# Antibody mutations against *Peptoclostridium acidaminophilum* thioredoxin

A loop cysteine, the first in the redox-active Cys-Val-Pro-Cys motif, is the landmark of this site on *Peptoclostridium acidaminophilum* thioredoxin. The binder is an antibody Fv with a heavy chain (HC) and a light chain (LC). All structures and outcomes here are computed, and no binding has been measured.

Target sequence: MSALLVEIDKDQFQAEVLEAEGYVLVDYFSDGCVPCKALMPDVEELAAKYEGKVAFRKFNTSSARRLAISQKILGLPTITLYKGGQKVEEVTKDDATRENIDAMIAKHVG

Starting Fv: VH: EVTLKESGPALVKPTQTLTLTCTFSGFSLSSDDGNVGWIRQPPGKALEWLANIFWNDAKEYNPSLKNRLTISKDTSKNQVVLTMTNMDPVDTATYYCARLLYYLFGVWGQGTMVTVSS VL: DIQMTQSPSSLSASVGDRVTITCLASEDISSLLAWYQQKPGKAPKLLIYAADILASGVPSRFSGSGSGTDYTLTISSLQPEDFATYYCQQVYSDALTFGGGTKVEIK

Predicted starting complex, target first:
């Protein structure tokens, strides 16, 4: 298990995502989301690939529904890339594949 | 392809208990987006939220009606049941069930009119 | 409970008009606001969520704006199918509340 994909809660979200100056990827999941669980190993491998360029976080929406709505997360899985606390791009549901996530990150971090 | 349909009596006498069933397809109550809410609308009046039930069996009720409402689910039948006690003529309304995603009612049933009178 | 006050309660407009409807919350709801459209005899339909995001399939002539307590739904060029009643809803508190509605009628 890679420690590079770090779980954060609603109290950490402000500092870890919105106040971060660099690139942060947030893997939005819930306890009952089977596709989210299936995707997690791929996201962990991407965290290793982009170590030093993108910080990888996962966020459980089941315990923070208001925050999920405020970030415009209505479908799972959703993988959102932030830069300087601003949403840059995301992939959701069936589009949230290893290939699409890798392409999204590479597009922005080069 | 998500659909919901309300069923129950069209006429209820004052003091009786109303039981409404929401039967749906296109999603499962066991997934994290498997949440259902109930809303009513008296004829010619605004919408009023009643209750929500979530995939993890969490429940939320309108505080003004909490004593009178019970919501439950049967995951295997794709059904949600709302019970409202001590019905009164002011409770005459169209009752809707709707698919809830993060407190948003994205897909609604057609509604069922319930009249409360002697 | 958070009270949602819509204005106007009704308006008359012509096809092609720009229409603006407002929704005031009794306290800051942090943009956690939805708009619904309801035609006579039909169930409501979600138009906008998170104050400014269009739901799937909603025409681009609809837009939402606002923050804090003050929110606005705008129809940039009213079409015949837009004559309906519009409701706002806050989703900030666990006690969900709707506005009283704004009826948009043909002039």
């Amino acid at each position: 298990m890679s420690a590079l994909l770090v779980e954060i809660d609603k109290d950490q979200f402000q500092a870890e995502v919105l106040e971060a100056e660099g690139y942060v990827l947030v893997d939005y999941f819930s306890d009952g989301c089977v596709p989210c669980k299936a995707l997690m190993p791929d996201v962990e491998e991407l965290a290793a690939k982009y170590e030093g360029k993108v910080a990888f976080r996962k966020f459980n929406t089941s315990s923070a529904r208001r925050l999920a709505i405020s970030q415009k997360i209505l479908g799972l899985p959703t993988i959102t890339l932030y830069k300087g606390g601003q949403k840059v791009e995301e992939v959701t549901k069936d589009d949230a594949t290893r290939e699409n996530i890798d392409a999204m990150i590479a597009k922005h971090v080069g | 392809e998500v659909t919901l349909k309300e069923s129950g009596p069209a006429l209820v006498k004052p003091t009786q208990t109303l039981t409404l069933t929401c039967t749906f397809s296109g999603f499962s109550l066991s997934s994290d987006d498997g949440n259902v809410g109930w809303i009513r609308q008296p004829p010619g009046k605004a919408l009023e939220w009643l209750a929500n039930i979530f995939w993890n069996d969490a429940k939320e009720y309108n505080p003004s009606l909490k004593n009178r409402l019970t919501i439950s689910k049967d995951t295997s039948k794709n059904q949600v049941v709302l019970t409202m006690t001590n019905m009164d003529p002011v409770d005459t309304a169209t009752y809707y069930c709707a698919r809830l995603l993060y407190y948003l009612f994205g897909v609604w049933g057609q509604g069922t009119m319930v009249t409360v009178s002697s | 409970d958070i009270q949602m006050t819509q204005s106007p309660s009704s308006l008359s407009a012509s096809v092609g008009d720009r229409v603006t409807i407002t929704c005031l919350a009794s306290e800051d709801i942090s943009s956690l606001l939805a708009w619904y459209q309801q035609k006579p005899g039909k169930a409501p339909k979600l138009l906008i969520y998170a104050a400014d995001i269009l739901a799937s399939g909603v025409p681009s002539r609809f837009s939402g704006s606002g923050s804090g307590t003050d929110y606005t739904l705008t129809i940039s060029s009213l079409q015949p199918e837009d004559f309906a009643t519009y409701y706002c809803q806050q989703v900030y508190s666990d006690a969900l509340t709707f506005g009283g509605g704004t009826k948009v009628e043909i002039k």

Residues are numbered sequentially along each chain, not by an antibody scheme. Each step mutates the parent sequence, meaning the best design so far, and is compared with it.

## Step 1: HC Phe54Tyr

This mutation adds a hydroxyl to a CDR-H2 ring. The starting Fv has no reliable placement on the target, so HC Phe54 has no assignable partners. Predicted binding stays just as poor. The placement remains uncertain, and the mutation is dropped.

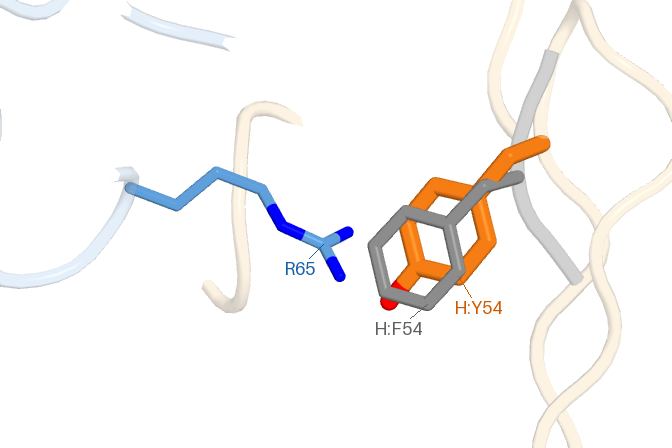
HC Phe54Tyr near target Arg65, with the old side chain in gray, the new one in orange and the target in blue. Each close-up shows one of several predicted models, with close polar atoms joined by dashes; the text counts only contacts that most of the models share.

## Step 2: HC Leu101Trp

A CDR-H3 leucine with unknown contacts becomes a bulky tryptophan. The modelled interaction is no stronger. The added surface does not settle the Fv, and leucine stays.

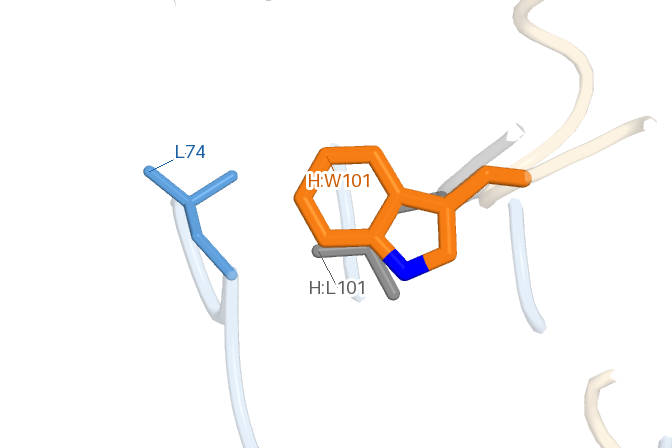
HC Leu101Trp beside target Leu74.

## Step 3: HC Phe54Gly

Glycine removes the CDR-H2 ring, whose partners are still undefined. Predicted affinity hardly moves. With neither complex reliably placed, this says little about the ring's value. Phenylalanine is retained.

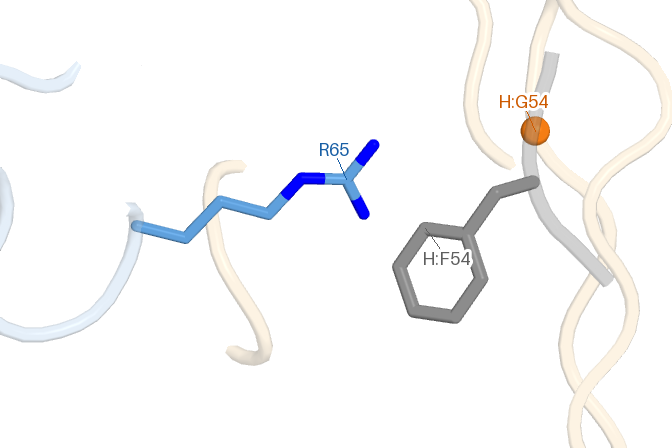
HC Phe54Gly with target Arg65.

## Step 4: HC Leu104Met

Flexible methionine replaces another CDR-H3 leucine of uncertain surroundings. Binding is predicted to remain equally poor. No dependable contacts emerge, and the parent sequence stands.

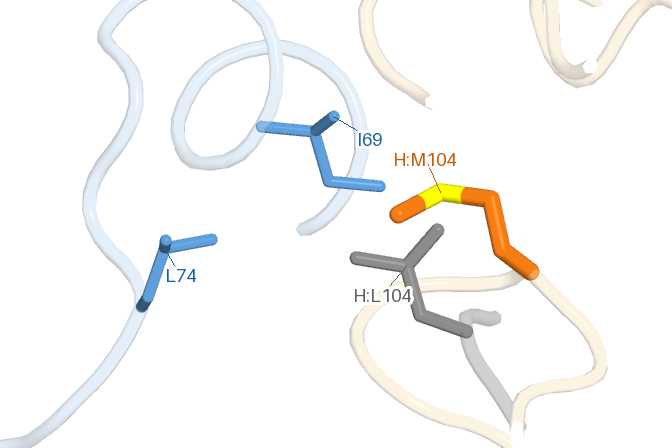
HC Leu104Met near target Ile69 and Leu74.

## Step 5: LC Asp94Trp

In CDR-L3, an acid with no established partner gives way to a large aromatic. The modelled complex gains no stability. Its geometry is still doubtful, and aspartate stays.

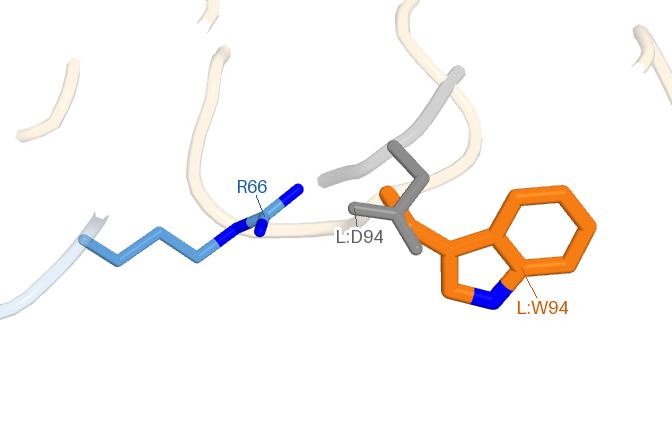
LC Asp94Trp beside target Arg66.

## Step 6: LC Ser93Lys

The neighbouring serine, also without defined contacts, becomes a long, positively charged lysine. Predicted affinity is as low as before. The Fv finds no clear orientation, and the mutation is set aside.

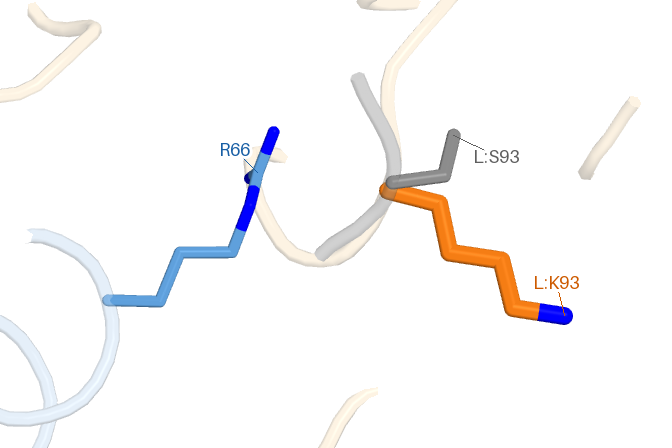
LC Ser93Lys with target Arg66.

## Step 7: LC Leu32Tyr

Tyrosine brings a ring and a hydroxyl to a CDR-L1 position whose partners are unresolved. The computed interaction remains equally weak. No contacts can be trusted, and leucine is kept.

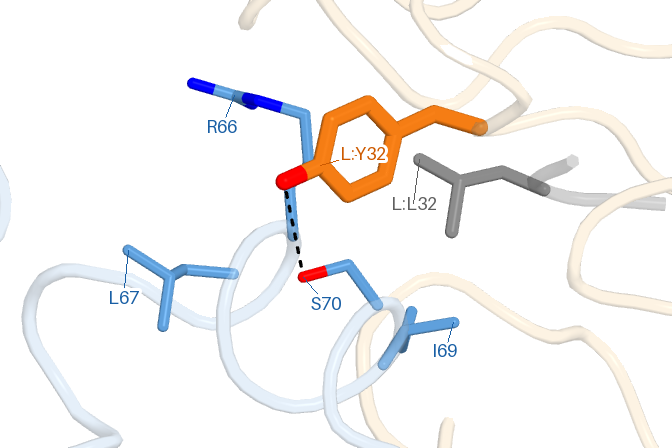
LC Leu32Tyr among target Arg66, Leu67, Ile69 and Ser70.

## Step 8: LC Leu32Gln

The same leucine becomes a polar glutamine. This is predicted to leave binding just as poor. Neither an aromatic nor an amide here resolves the placement, so the parent sequence is unchanged.

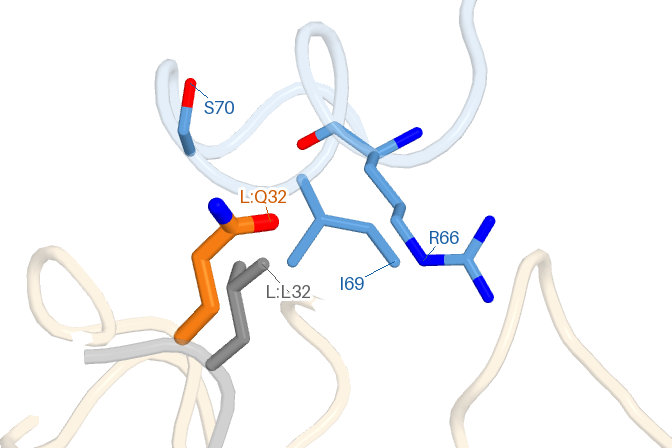
LC Leu32Gln near target Arg66, Ile69 and Ser70.

## Step 9: HC Trp55Tyr

A CDR-H2 tryptophan with no assignable contacts becomes tyrosine. The modelled interaction gets stronger, and the Fv now adopts a credible position. HC Tyr55 lies against target Asp31 and hydrogen-bonds to both it and target Ser62. A smaller ring tipped with a hydroxyl probably suits this polar patch better than an indole. The mutation is carried forward.

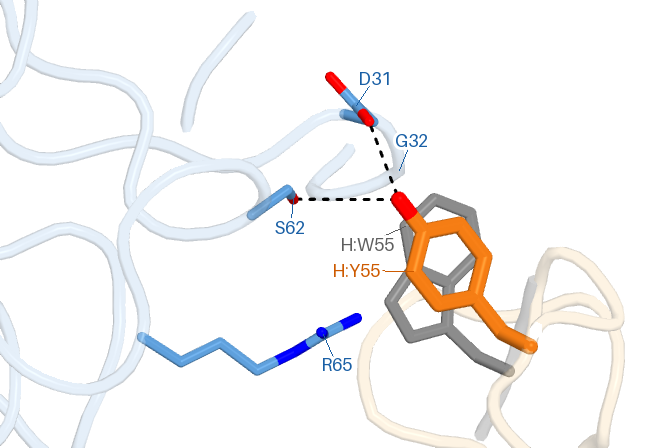
HC Trp55Tyr with target Asp31, Gly32, Ser62 and Arg65.

## Step 10: HC Asp32Asn

This mutation neutralizes a CDR-H1 aspartate that hydrogen-bonds to target Ser30 and touches target Ser30 and Gly32. Predicted affinity is about the same. The asparagine instead contacts target Cys33 and Leu76. Meanwhile, HC Tyr55 trades its hydrogen bond to the target Asp31 side chain for bonds to target Ser30 and the backbone of Asp31 and Gly32. The loop seems to accept alternative arrangements of similar worth. Aspartate stays.

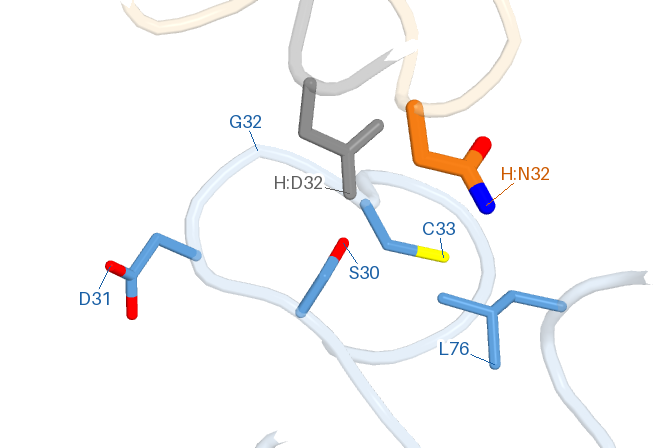
HC Asp32Asn near target Ser30, Asp31, Gly32, Cys33 and Leu76.

## Step 11: HC Phe54Tyr

The mutation from step 1 returns in a parent sequence where HC Phe54 rests against target Arg65. It is predicted to impair binding, and the Fv loses its reliable placement. The hydroxyl may be hard to accommodate beside the arginine, though there are no trustworthy contacts to confirm this. Step 1 probably hides the cost because that parent has no settled interface to lose. Phenylalanine is kept.

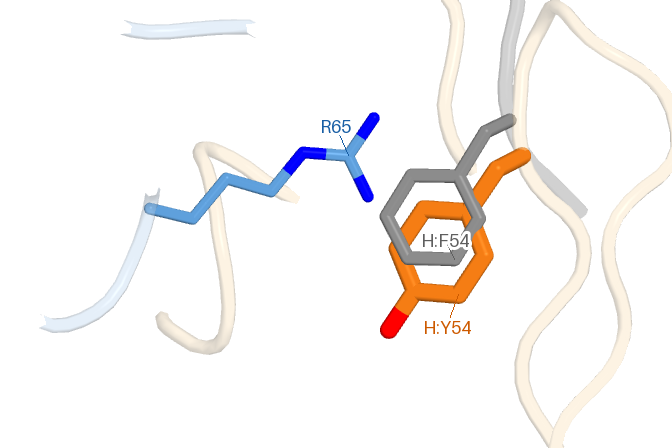
HC Phe54Tyr beside target Arg65.

## Step 12: LC Ile53Ser

Serine replaces a CDR-L2 isoleucine that leans on target Lys72. Predicted affinity rises sharply. LC Ser53 hydrogen-bonds to the lysine, framework LC Tyr49 gains contact with it too, and HC Leu104 meets target Ile69. A small polar residue plausibly satisfies the lysine's charged tip while letting nearby side chains close in. The mutation joins the parent sequence.

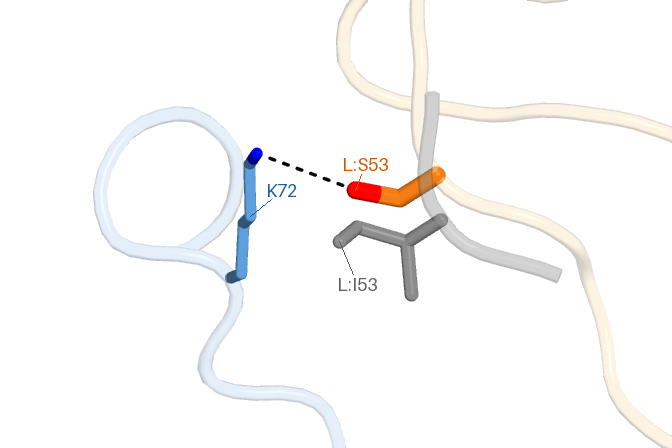
LC Ile53Ser with target Lys72.

## Step 13: HC Tyr102Phe

This CDR-H3 tyrosine, here stripped of its hydroxyl, nestles among target Thr61, Arg65, Ala68, Ile69, Ile73 and Leu74 and hydrogen-bonds to the Ile73 backbone. The predicted stability of the complex barely changes. Phenylalanine loses that bond but keeps the packing. Elsewhere, HC Tyr55 touches target Gly32 and bonds to its backbone, and HC Leu104 reaches target Leu74. Either the ring does most of the work or these gains offset the loss. Tyrosine remains.

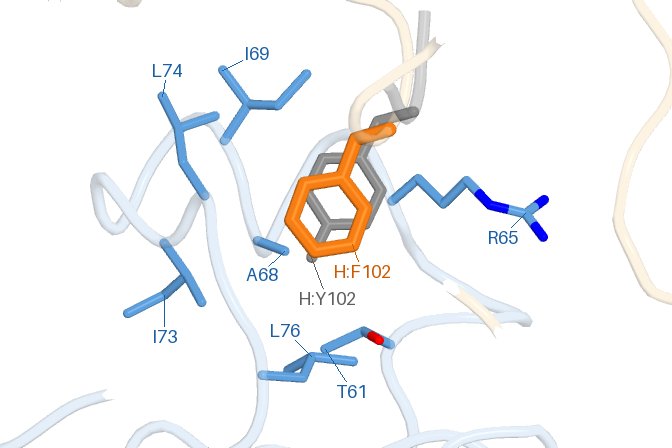
HC Tyr102Phe among target Thr61, Arg65, Ala68, Ile69, Ile73, Leu74 and Leu76.

## Step 14: LC Ala55Met

A CDR-L2 alanine that makes no consistent contact with the target is lengthened to methionine. The change is predicted to stabilize the complex. LC Met55 reaches target Leu74, while HC Tyr102 loses touch with that residue. The long, flexible side chain likely covers hydrophobic surface beyond alanine's reach. Methionine is carried forward.

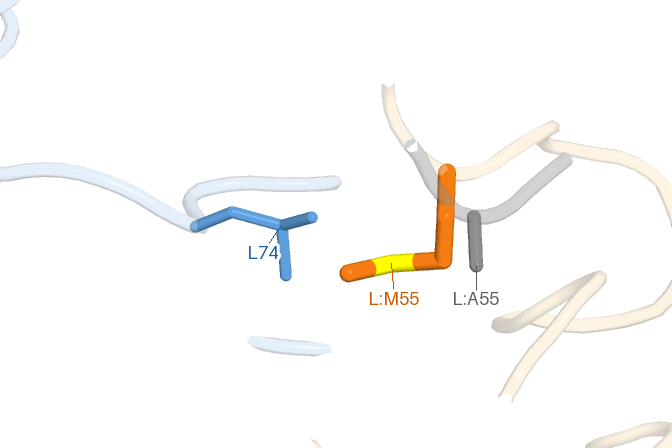
LC Ala55Met beside target Leu74.

## Step 15: HC Ala58Glu

Glutamate replaces a CDR-H2 alanine that has no lasting target partner. The modelled interaction strengthens. HC Glu58 forms a salt bridge with target Arg65, and HC Tyr103 gains contact with target Ile69. The likely benefit is a countercharge for an arginine already flanked by the antibody's aromatic rings. The parent sequence takes this mutation.

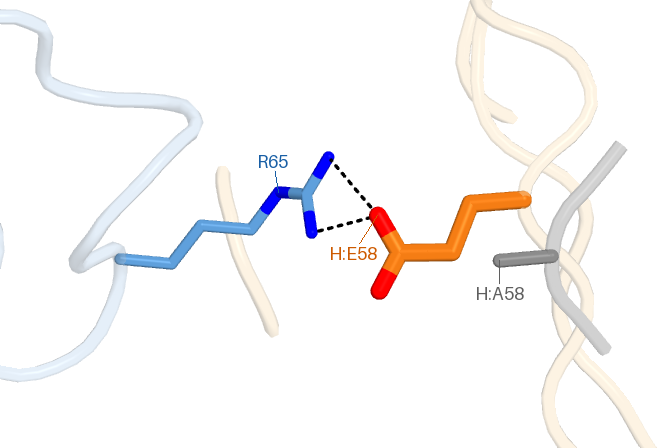
HC Ala58Glu with target Arg65.

## Step 16: LC Asp94Glu

This mutation adds a methylene to the CDR-L3 acid that forms a salt bridge with target Arg66. Predicted binding is essentially level. Glutamate only grazes the arginine, and LC Ser53 loses its packing against target Lys72. The contacts do not explain why these losses cost so little. Aspartate is retained.

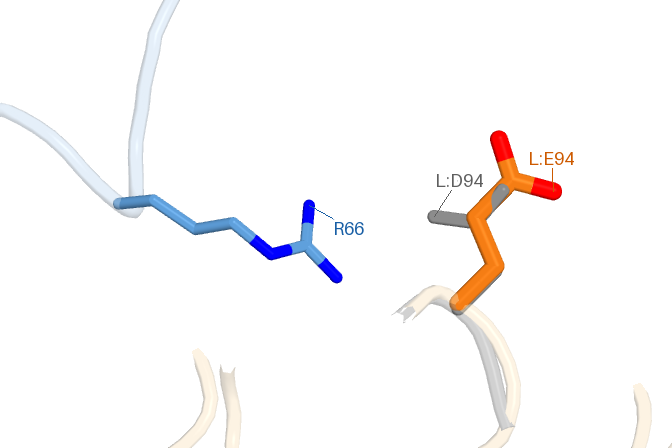
LC Asp94Glu near target Arg66.

## Step 17: HC Leu101Ile

The CDR-H3 leucine that sits against target Leu74 becomes its beta-branched isomer. Computed affinity holds roughly steady. Isoleucine keeps that contact, although packing is lost between HC Tyr103 and target Ile69 and between LC Ser53 and target Lys72. Either aliphatic shape appears adequate, and leucine stays.

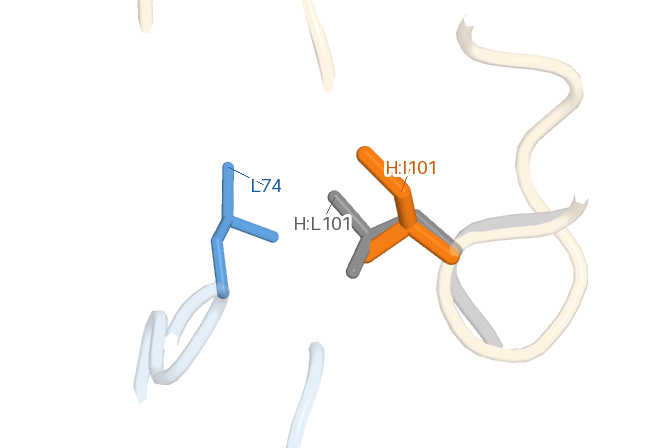
HC Leu101Ile beside target Leu74.

## HC Trp55Tyr and Ala58Glu with LC Ile53Ser and Ala55Met

The best design in the series is the one from step 15, which carries these four mutations. Its interface is modelled with confidence, and its predicted binding is far stronger than that of the starting Fv.

Final Fv: VH: EVTLKESGPALVKPTQTLTLTCTFSGFSLSSDDGNVGWIRQPPGKALEWLANIFYNDEKEYNPSLKNRLTISKDTSKNQVVLTMTNMDPVDTATYYCARLLYYLFGVWGQGTMVTVSS VL: DIQMTQSPSSLSASVGDRVTITCLASEDISSLLAWYQQKPGKAPKLLIYAADSLMSGVPSRFSGSGSGTDYTLTISSLQPEDFATYYCQQVYSDALTFGGGTKVEIK

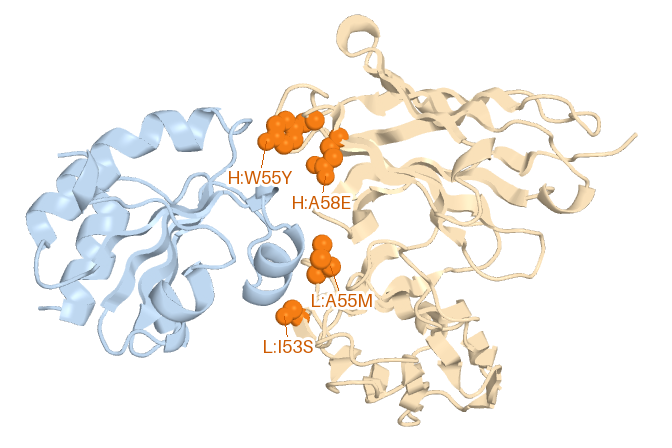
The whole final complex, with the target in pale blue, the Fv in pale orange and side chains that differ from the start as orange spheres.

## What this target wants from a binder

The predictions favor an aromatic and aliphatic core against target Arg65, Ile69 and Leu74. HC Tyr102 is central, and phenylalanine serves about as well there. HC Phe54 and Tyr103 flank target Arg65, HC Leu104 and LC Leu32 cover target Ile69, and HC Leu101 and the long LC Met55 cover target Leu74.

Around that core, they favor polar partners for the target's basic residues. Target Arg65 takes an acid at HC position 58. Target Lys72 takes the small hydroxyl side chain of LC Ser53, the largest single predicted gain, alongside the LC Tyr49 ring and a salt bridge from LC Asp52. Target Arg66 is held by the backbone of LC Val91, Tyr92 and Ser93 and by LC Asp94, whose salt bridge appears less critical. Near the cysteine loop, HC Tyr55 hydrogen-bonds to target Ser62, while HC Asp32 pairs backbone to backbone with target Gly32.

The predictions argue against tryptophan at HC 55, isoleucine at LC 53 and tyrosine at HC 54, and alanine at HC 58 or LC 55 leaves useful contacts unmade. Mutations tried only before the Fv has a reliable placement remain open questions, since a lack of change there does not show that a formed interface would tolerate them.